Mutating a nanobody against hemolysin expression modulating protein

The target was hemolysin expression modulating protein from Gammaproteobacteria, possibly a single domain of it: MKFIESIKDKENLQKKYLMRFRRCSSLDTLEKVFDSLRDKLSGKELDAMMSASDHRRAEITHNTLWDKVPASAWRNVK

The starting binder was a 120-residue nanobody (VHH): QVQLQESGGGLVQAGGSLRLSCAASGSIGSLLAMDWDRQAPGKQRELVATINNGGIISYADSVKGRFTISRDNAKNTVYLQMNSLKPEDTAVYYCNALYQVSPDEIRDYWGQGTQVTVSS

This is the structural model for those sequences.
């Protein structure tokens, strides 16, 4: 129960941060927003934000929006 | 400084429609994105819709297909067309604008909010 709810909470947090990161049209903008958030967040919320930033970074790099980033796209995002 | 002014809120019956407007005035830096957030009593603020300077639009799952964000670039004004309104859409709706204020600084600006109340 708690483990499944924690996974859902992280996925919901990740979707929240992805939507916020989709405000960014460039990697430069994304990195500035990312840096600001990194200093303010911790724990599960930080983990979700970092995952969302990687997702958006892949989208900008490939100029494509995805609900789920394909495995091959991660080769261009660290 | 940047000032944001929301308008268009009010009371509407379920199934009805409202159109919110938010005008950004003042000038510092470059506008990157404009958004609508909402906060219902006892709930955390939720991002509802966003449109960025590249034309990318995103919606929260709870409003997809019912709400439409649009922007008049010449006036730095963003709109939210809200159709098929439900009681759970009741909230204070806030306009937000994201600006590049200097080469190294990005800043959010918020309006004061407009109340939307949807009765059953």
């Amino acid at each position: 129960m708690k483990f499944i709810e924690s996974i859902k909470d992280k996925e919901n947090l990740q979707k929240k941060y992805l939507m916020r990161f989709r405000r960014c049209s460039s990697l430069d903008t994304l990195e500035k927003v990312f840096d600001s958030l990194r200093d303010k967040l911790s724990g599960k919320e930080l983990d979700a934000m970092m995952s969302a930033s990687d997702h958006r970074r892949a989208e900008i790099t490939h100029n494509t929006l995805w609900d789920k980033v394909p495995a091959s796209a991660w080769r261009n995002v660290k | 400084q940047v000032q944001l002014q929301e308008s268009g809120g009010g009371l509407v019956q379920a199934g009805g429609s409202l159109r919110l407007s938010c005008a950004a005035s003042g000038s510092i830096g470059s506008l990157l994105a404009m958004d609508w957030d909402r906060q219902a009593p006892g709930k955390q603020r939720e991002l509802v819709a966003t449109i960025n300077n590249g034309g990318i639009i995103s919606y929260a799952d709870s409003v997809k297909g019912r709400f439409t964000i649009s922007r008049d670039n010449a006036k730095n004004t963003v709109y939210l067309q809200m159709n098929s309104l439900k009681p759970e859409d009741t909230a204070v709706y806030y306009c937000n604008a994201l600006y590049q204020v200097s080469p190294d600084e990005i800043r959010d600006y918020w309006g004061q909010g407009t109340q939307v109340t949807v009765s059953s």

With each chain numbered sequentially, the site ran along the target's helical M19, R20, R22 and R23, through the loop at C24 and S25, to T29 and K32, with L65 nearby. Target R23 was surrounded by the nanobody's A33, T50, N52, L98, N96, D35 and D108. All structures and binding outcomes here were computed, and none was measured.

Step 1 was S58A in CDR2, and predicted affinity decreased. Serine had rested against target M19, whereas alanine hardly reached it. Removing the hydroxyl apparently loosened that contact in this setting, so the starting design remained the running best.

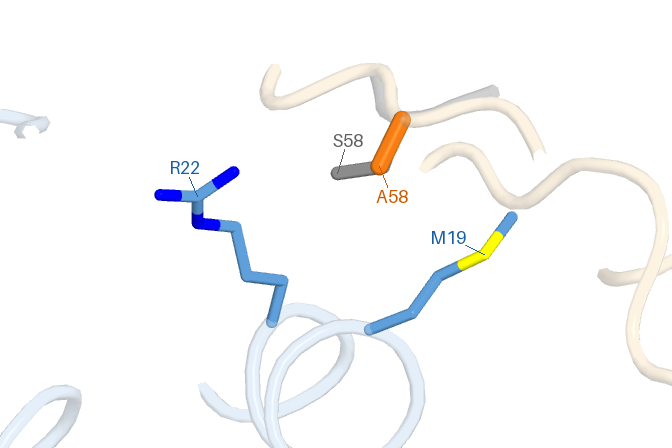
S58A beside target M19 and R22, with the old side chain gray, the new one orange and target residues blue. Each close-up shows one of several predicted models, with close polar atoms joined by dashes; the discussion ignores those that don't recur across predictions.

Step 2, E105D in CDR3, left the ranking about the same. Neither acid held a lasting contact with the target, so shortening the side chain probably had little to disturb. E105 stayed.

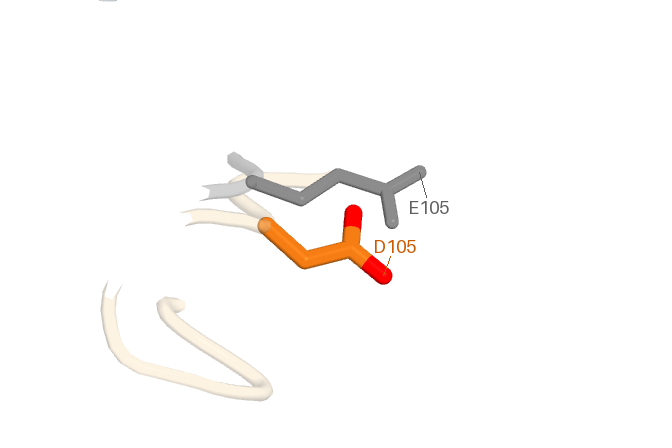
E105D, with no target residue close enough to draw.

Step 3 tried A33K in CDR1, which was predicted to bind far worse. Alanine had sat against target R23, and with lysine the complex could not be modelled reliably. A long, positive side chain may have both crowded and repelled the arginine.

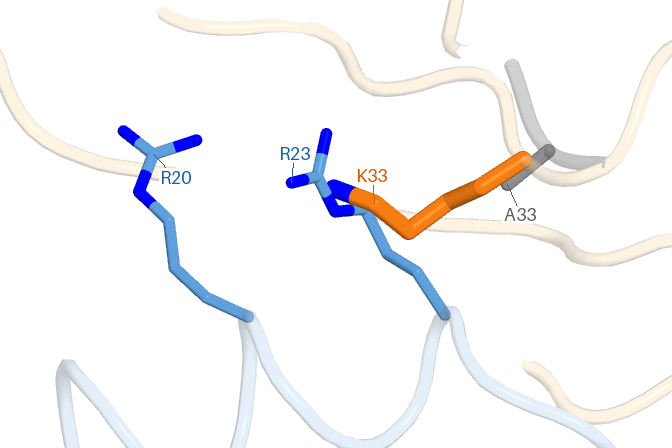
A33K laid onto the earlier pose, with target R20 and R23.

Step 4, A33D, also underperformed badly in silico. An acid might seem a natural partner for target R23, but the alanine contact again gave way to an uncertain binding mode. Since both charges fared poorly, limited room or the cost of burying a charge seemed the likelier cause. A33 stayed.

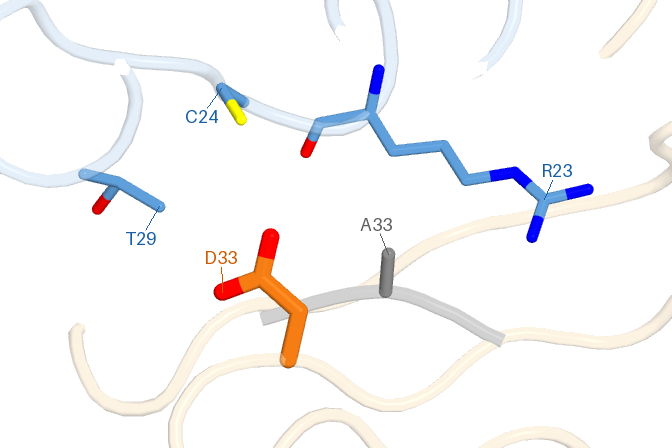
A33D with target R23, C24 and T29.

Step 5 made D104Q in CDR3, with no real change in predicted affinity. Aspartate and glutamine each only grazed target K32, suggesting that the negative charge had contributed little. The mutation was not kept.

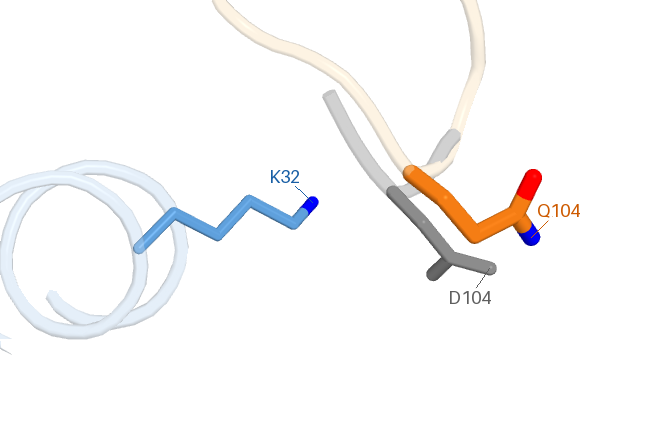
D104Q beside target K32.

Step 6 combined T50E + S58Y in CDR2 and ranked far lower. The original residues had leaned on target R23 and M19, respectively, and the variant had no dependable placement on the target. The new charge or the added bulk could have been responsible, and both mutations were dropped.

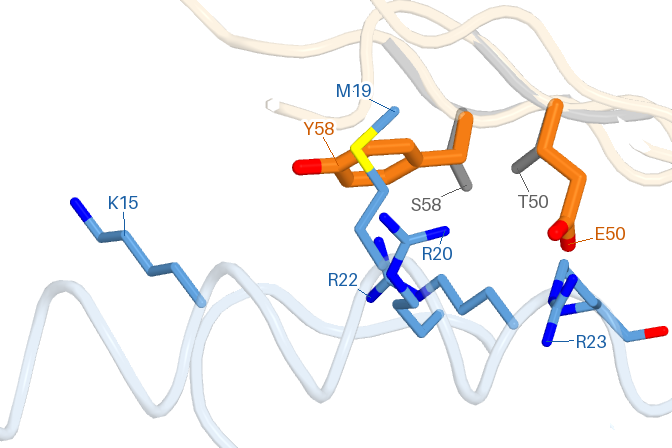
T50E + S58Y laid onto the earlier pose, with target M19, R22 and R23.

Step 7, S58L, was predicted to bind worse. Leucine lay against target R22 instead of M19, and the nanobody's T50 lost its contact with target R23. The larger side chain may have won its new contact by displacing the neighboring surface, and S58 stayed.

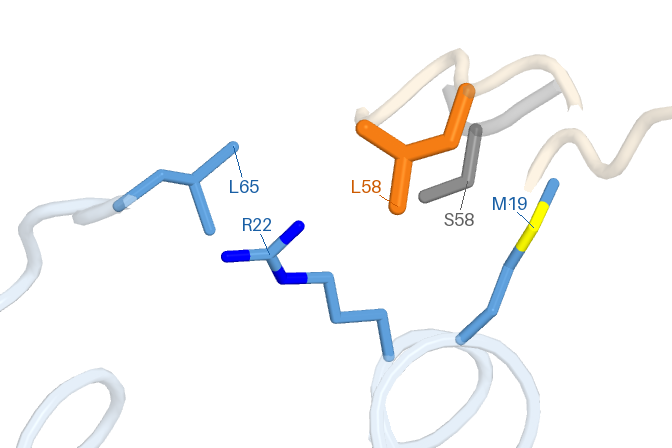
S58L with target M19, R22 and L65.

In step 8, T50G + S58E underperformed the running best in silico. Glutamate traded the M19 contact for packing and a salt bridge with target R22, while glycine, having no side chain, let go of target R23. The lost packing may have outweighed the new charge pair, though the two effects were not separated. Neither mutation was kept.

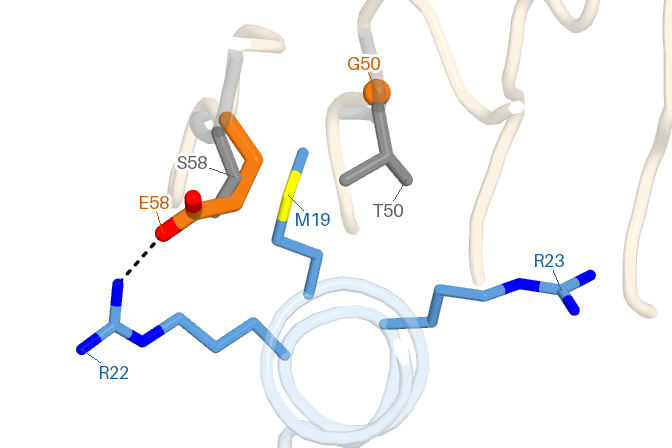
T50G + S58E with target M19, R22 and R23.

Step 9 was D104S, and it ranked about level. Serine brushed target K32 as lightly as aspartate had, another sign that this position mattered little. The starting design was still the running best.

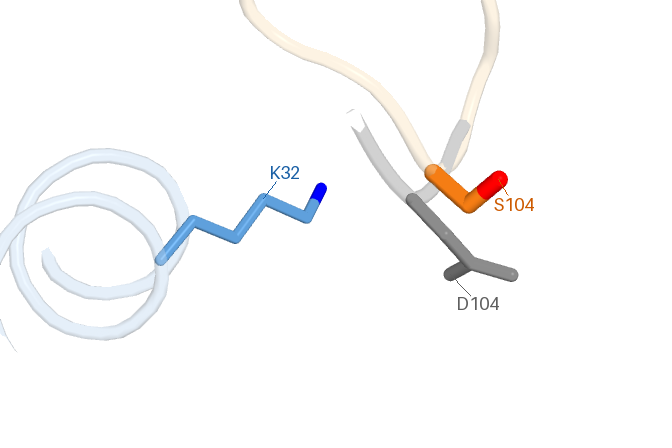
D104S beside target K32.

Step 10 paired N52I + S58N in CDR2, and predicted affinity fell steeply. N52 had packed against target R23 and hydrogen-bonded to S25 and the backbone of R22, while S58 had touched M19. The variant yielded no trustworthy complex and was dropped. Isoleucine's side chain cannot form hydrogen bonds, a plausible cause, although S58N may have contributed.

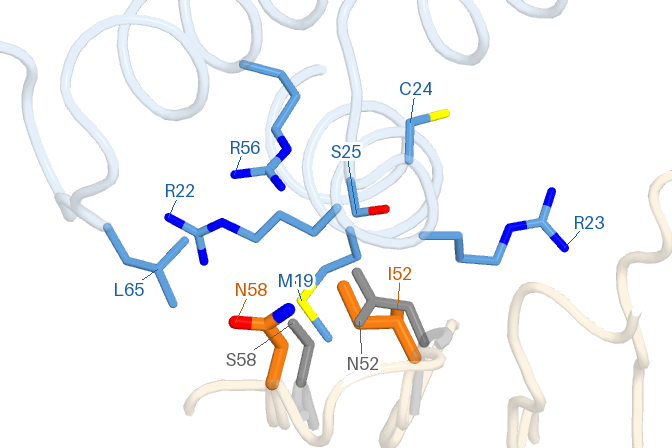
N52I + S58N with target M19, R22, R23 and S25.

Step 11, T50V, outperformed the running best in silico. Valine has nearly threonine's shape, with a methyl replacing the hydroxyl, and it kept the contact with target R23. Elsewhere, the nanobody's S58 gained a hydrogen bond to target R22, and D35 stopped packing against R23 but kept its salt bridge. A nonpolar group probably suited the arginine's hydrocarbon stem better. T50V was carried forward.

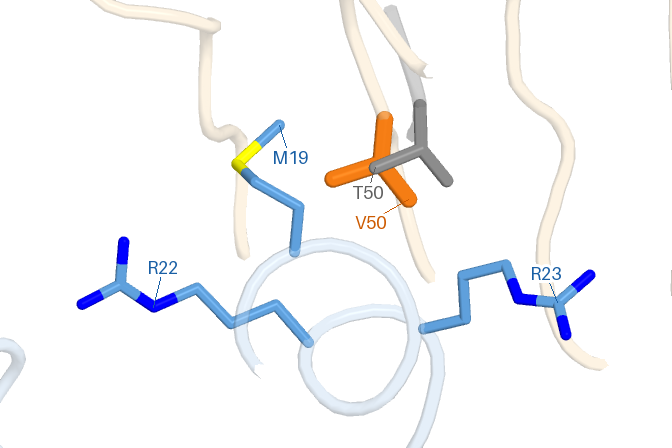
T50V with target M19, R22 and R23.

Step 12 introduced N53Y + G54H in CDR2 and was predicted to bind much worse. The nanobody's N53 and the backbone of G54 had both hydrogen-bonded to target S25. Tyrosine made no stable contact, and histidine merely rested against S25. The bond from S58 to target R22 also went, although V50 gained contact with target M19. This turn seemed better served by hydrogen bonds than by rings, and the pair was dropped.

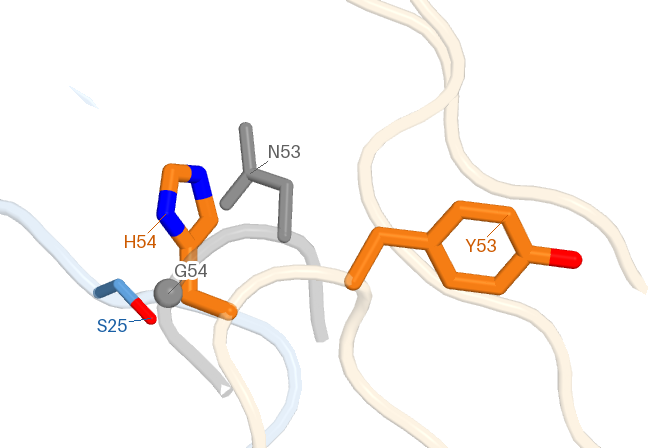
N53Y + G54H beside target S25.

With step 13, L98M in CDR3, predicted affinity increased. Leucine and methionine both packed against target R23, so the contacts did not explain the gain. The unbranched, more flexible methionine may have fitted the arginine more closely. It joined T50V in the running best.

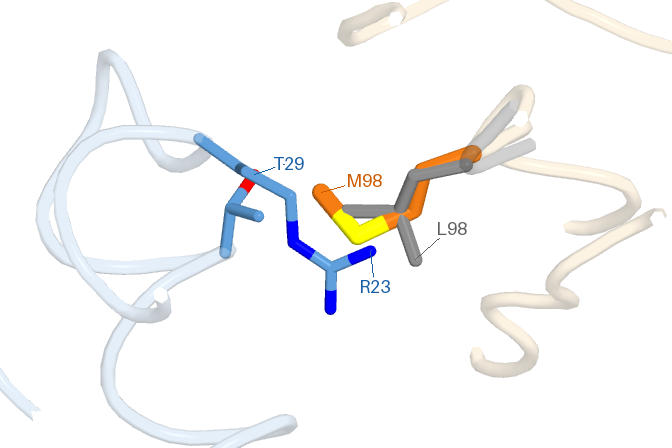
L98M with target R23 and T29.

Step 14, I56T + S58A in CDR2, ranked higher. Threonine kept isoleucine's contact with target L65, while alanine exchanged the hydrogen bond to target R22 for packing against M19 and R22. The nanobody's D35 gained a salt bridge to target R20, L47 reached target R23, and V50 reached R22. Smaller side chains may have let this face settle closer. S58A alone had underperformed in step 1, so its effect might have depended on I56T or the intervening mutations, or I56T might have supplied the gain. Both were carried forward.

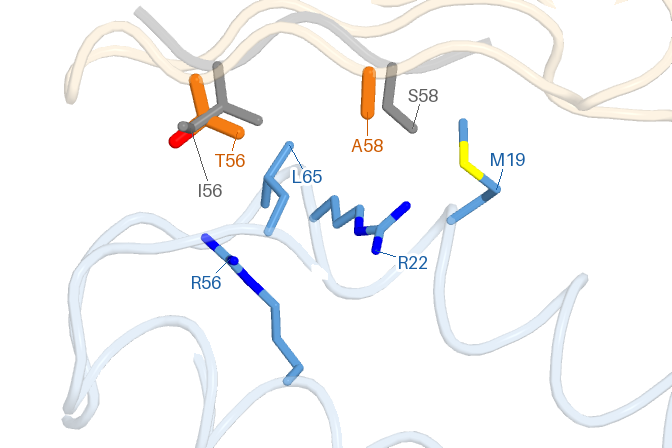
I56T + S58A with target M19, R22, R56 and L65.

Step 15 tried D35E + N52T, in CDR1 and CDR2, and predicted affinity dropped sharply. D35 had bridged target R20 and R23, but glutamate held only R23. Threonine kept the packing against R23 but lost asparagine's contact with S25 and its bond to the R22 backbone. The nanobody's N96 also lost its hydrogen bond to R23. This polar network apparently needed exact side-chain lengths, though neither mutation could be blamed alone. Both were dropped.

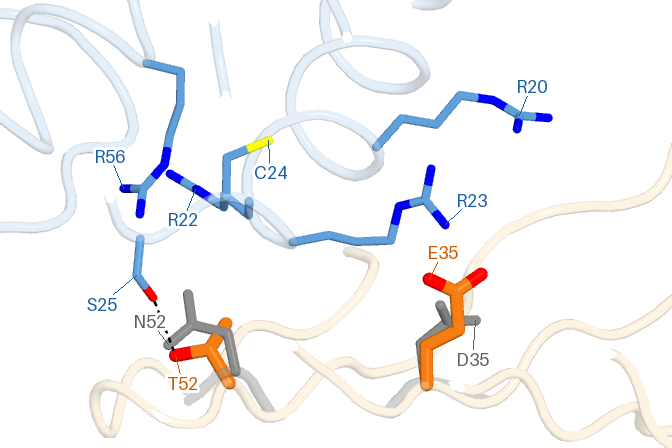
D35E + N52T with target R20, R22, R23 and S25.

Step 16, Y59F + D104N in CDR2 and CDR3, performed about the same in silico. Position 59 only skimmed target M19 with or without its hydroxyl, and position 104 remained at the fringe of target K32. The running best was unchanged.

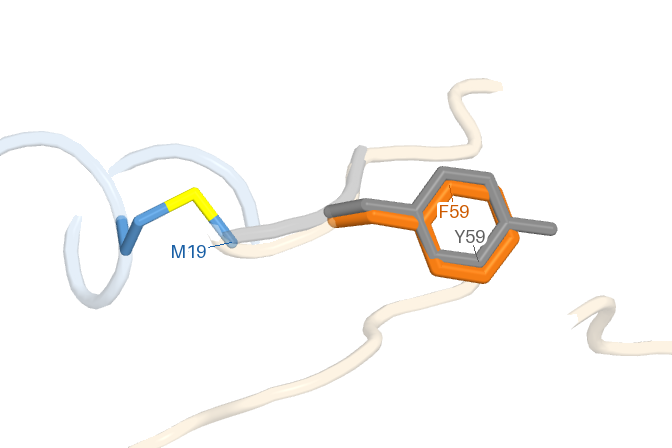
Y59F beside target M19.

Step 17 was A33W, which ranked far below the running best. Alanine's methyl had fitted against target R23, whereas tryptophan left the binding mode unresolved. As tryptophan is uncharged, this pointed toward a shortage of space.

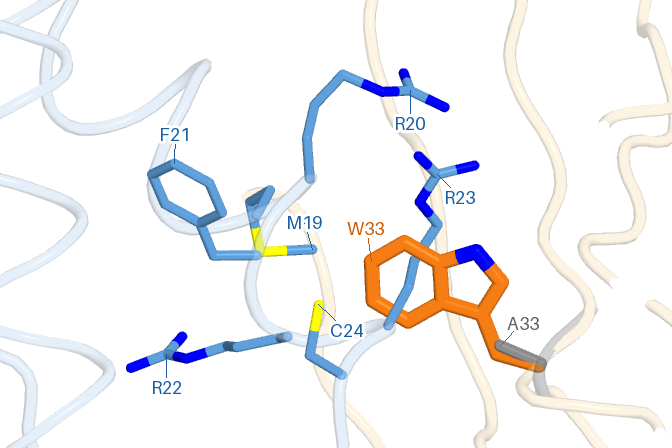
A33W laid onto the earlier pose, with target residues M19 through C24.

In step 18, A33P + A58V was predicted to bind far worse. Proline scarcely met target R23, while valine kept alanine's contacts with target M19 and R22. The nanobody's V50 lost target R22, and N52 and N53 both lost target S25. Proline's backbone constraint or valine's extra bulk may have shifted CDR2, and neither was kept.

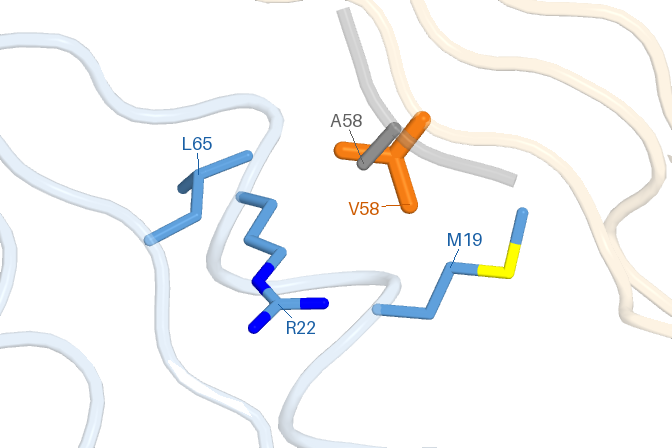
A58V with target M19, R22 and L65.

Step 19, A33Y, underperformed by a wide margin in silico. In place of alanine's contact with target R23, tyrosine gave no credible docked arrangement. Aromatic rings often stack well on arginine, but there was probably no room for one here.

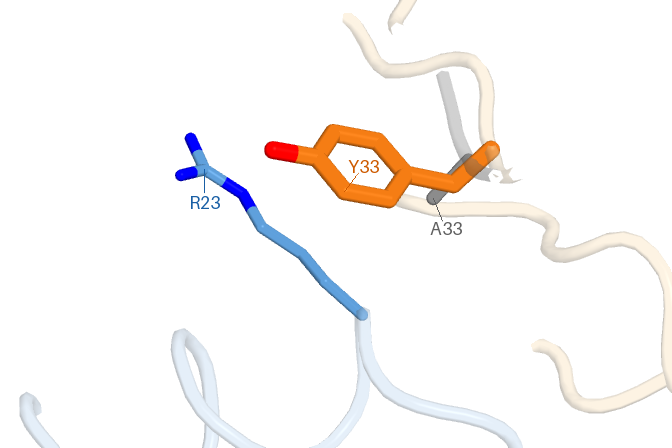
A33Y beside target R23.

The best design overall came from step 14, carried T50V + I56T + S58A + L98M, and ranked far above the start: QVQLQESGGGLVQAGGSLRLSCAASGSIGSLLAMDWDRQAPGKQRELVAVINNGGTIAYADSVKGRFTISRDNAKNTVYLQMNSLKPEDTAVYYCNAMYQVSPDEIRDYWGQGTQVTVSS

Its interface was predicted with confidence and included framework salt bridges absent at the start, from D61 to target K15 and from K64 to target D67.

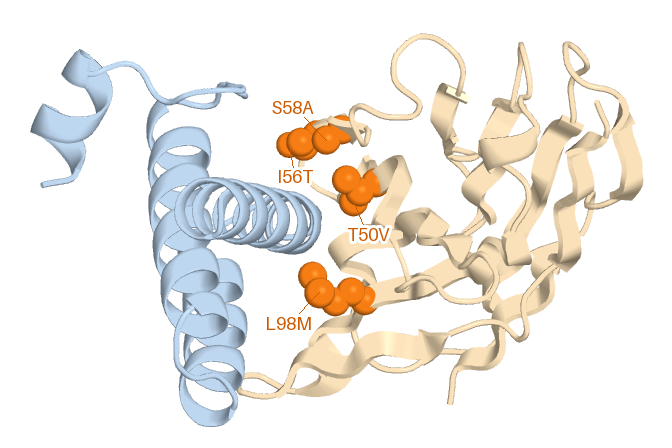
The final complex, with the target pale blue, the binder pale orange and the changed side chains as orange spheres.

Taken together, the predictions favored a close-fitting pocket around target R23: a tiny alanine at nanobody position 33, nonpolar valine at 50 and methionine at 98, a hydrogen bond from N96, and negative charges from D35 and D108. D35 and D37 also paired with target R20, while N52 and N53 supplied hydrogen bonds to the R22 backbone and S25. The favored design had small residues at 56 and 58, adopted together, facing target L65, M19 and R22. L47 covered target M19, R20 and R23, and P103 and I106 held the edge at T29 and K32, though these were never varied. Positions 59, 104 and 105 tolerated the mild changes tried without benefit. The predictions argued against charge or bulk at 33, large side chains at 58, and combinations that disturbed the polar contacts of D35 and residues 52 to 54.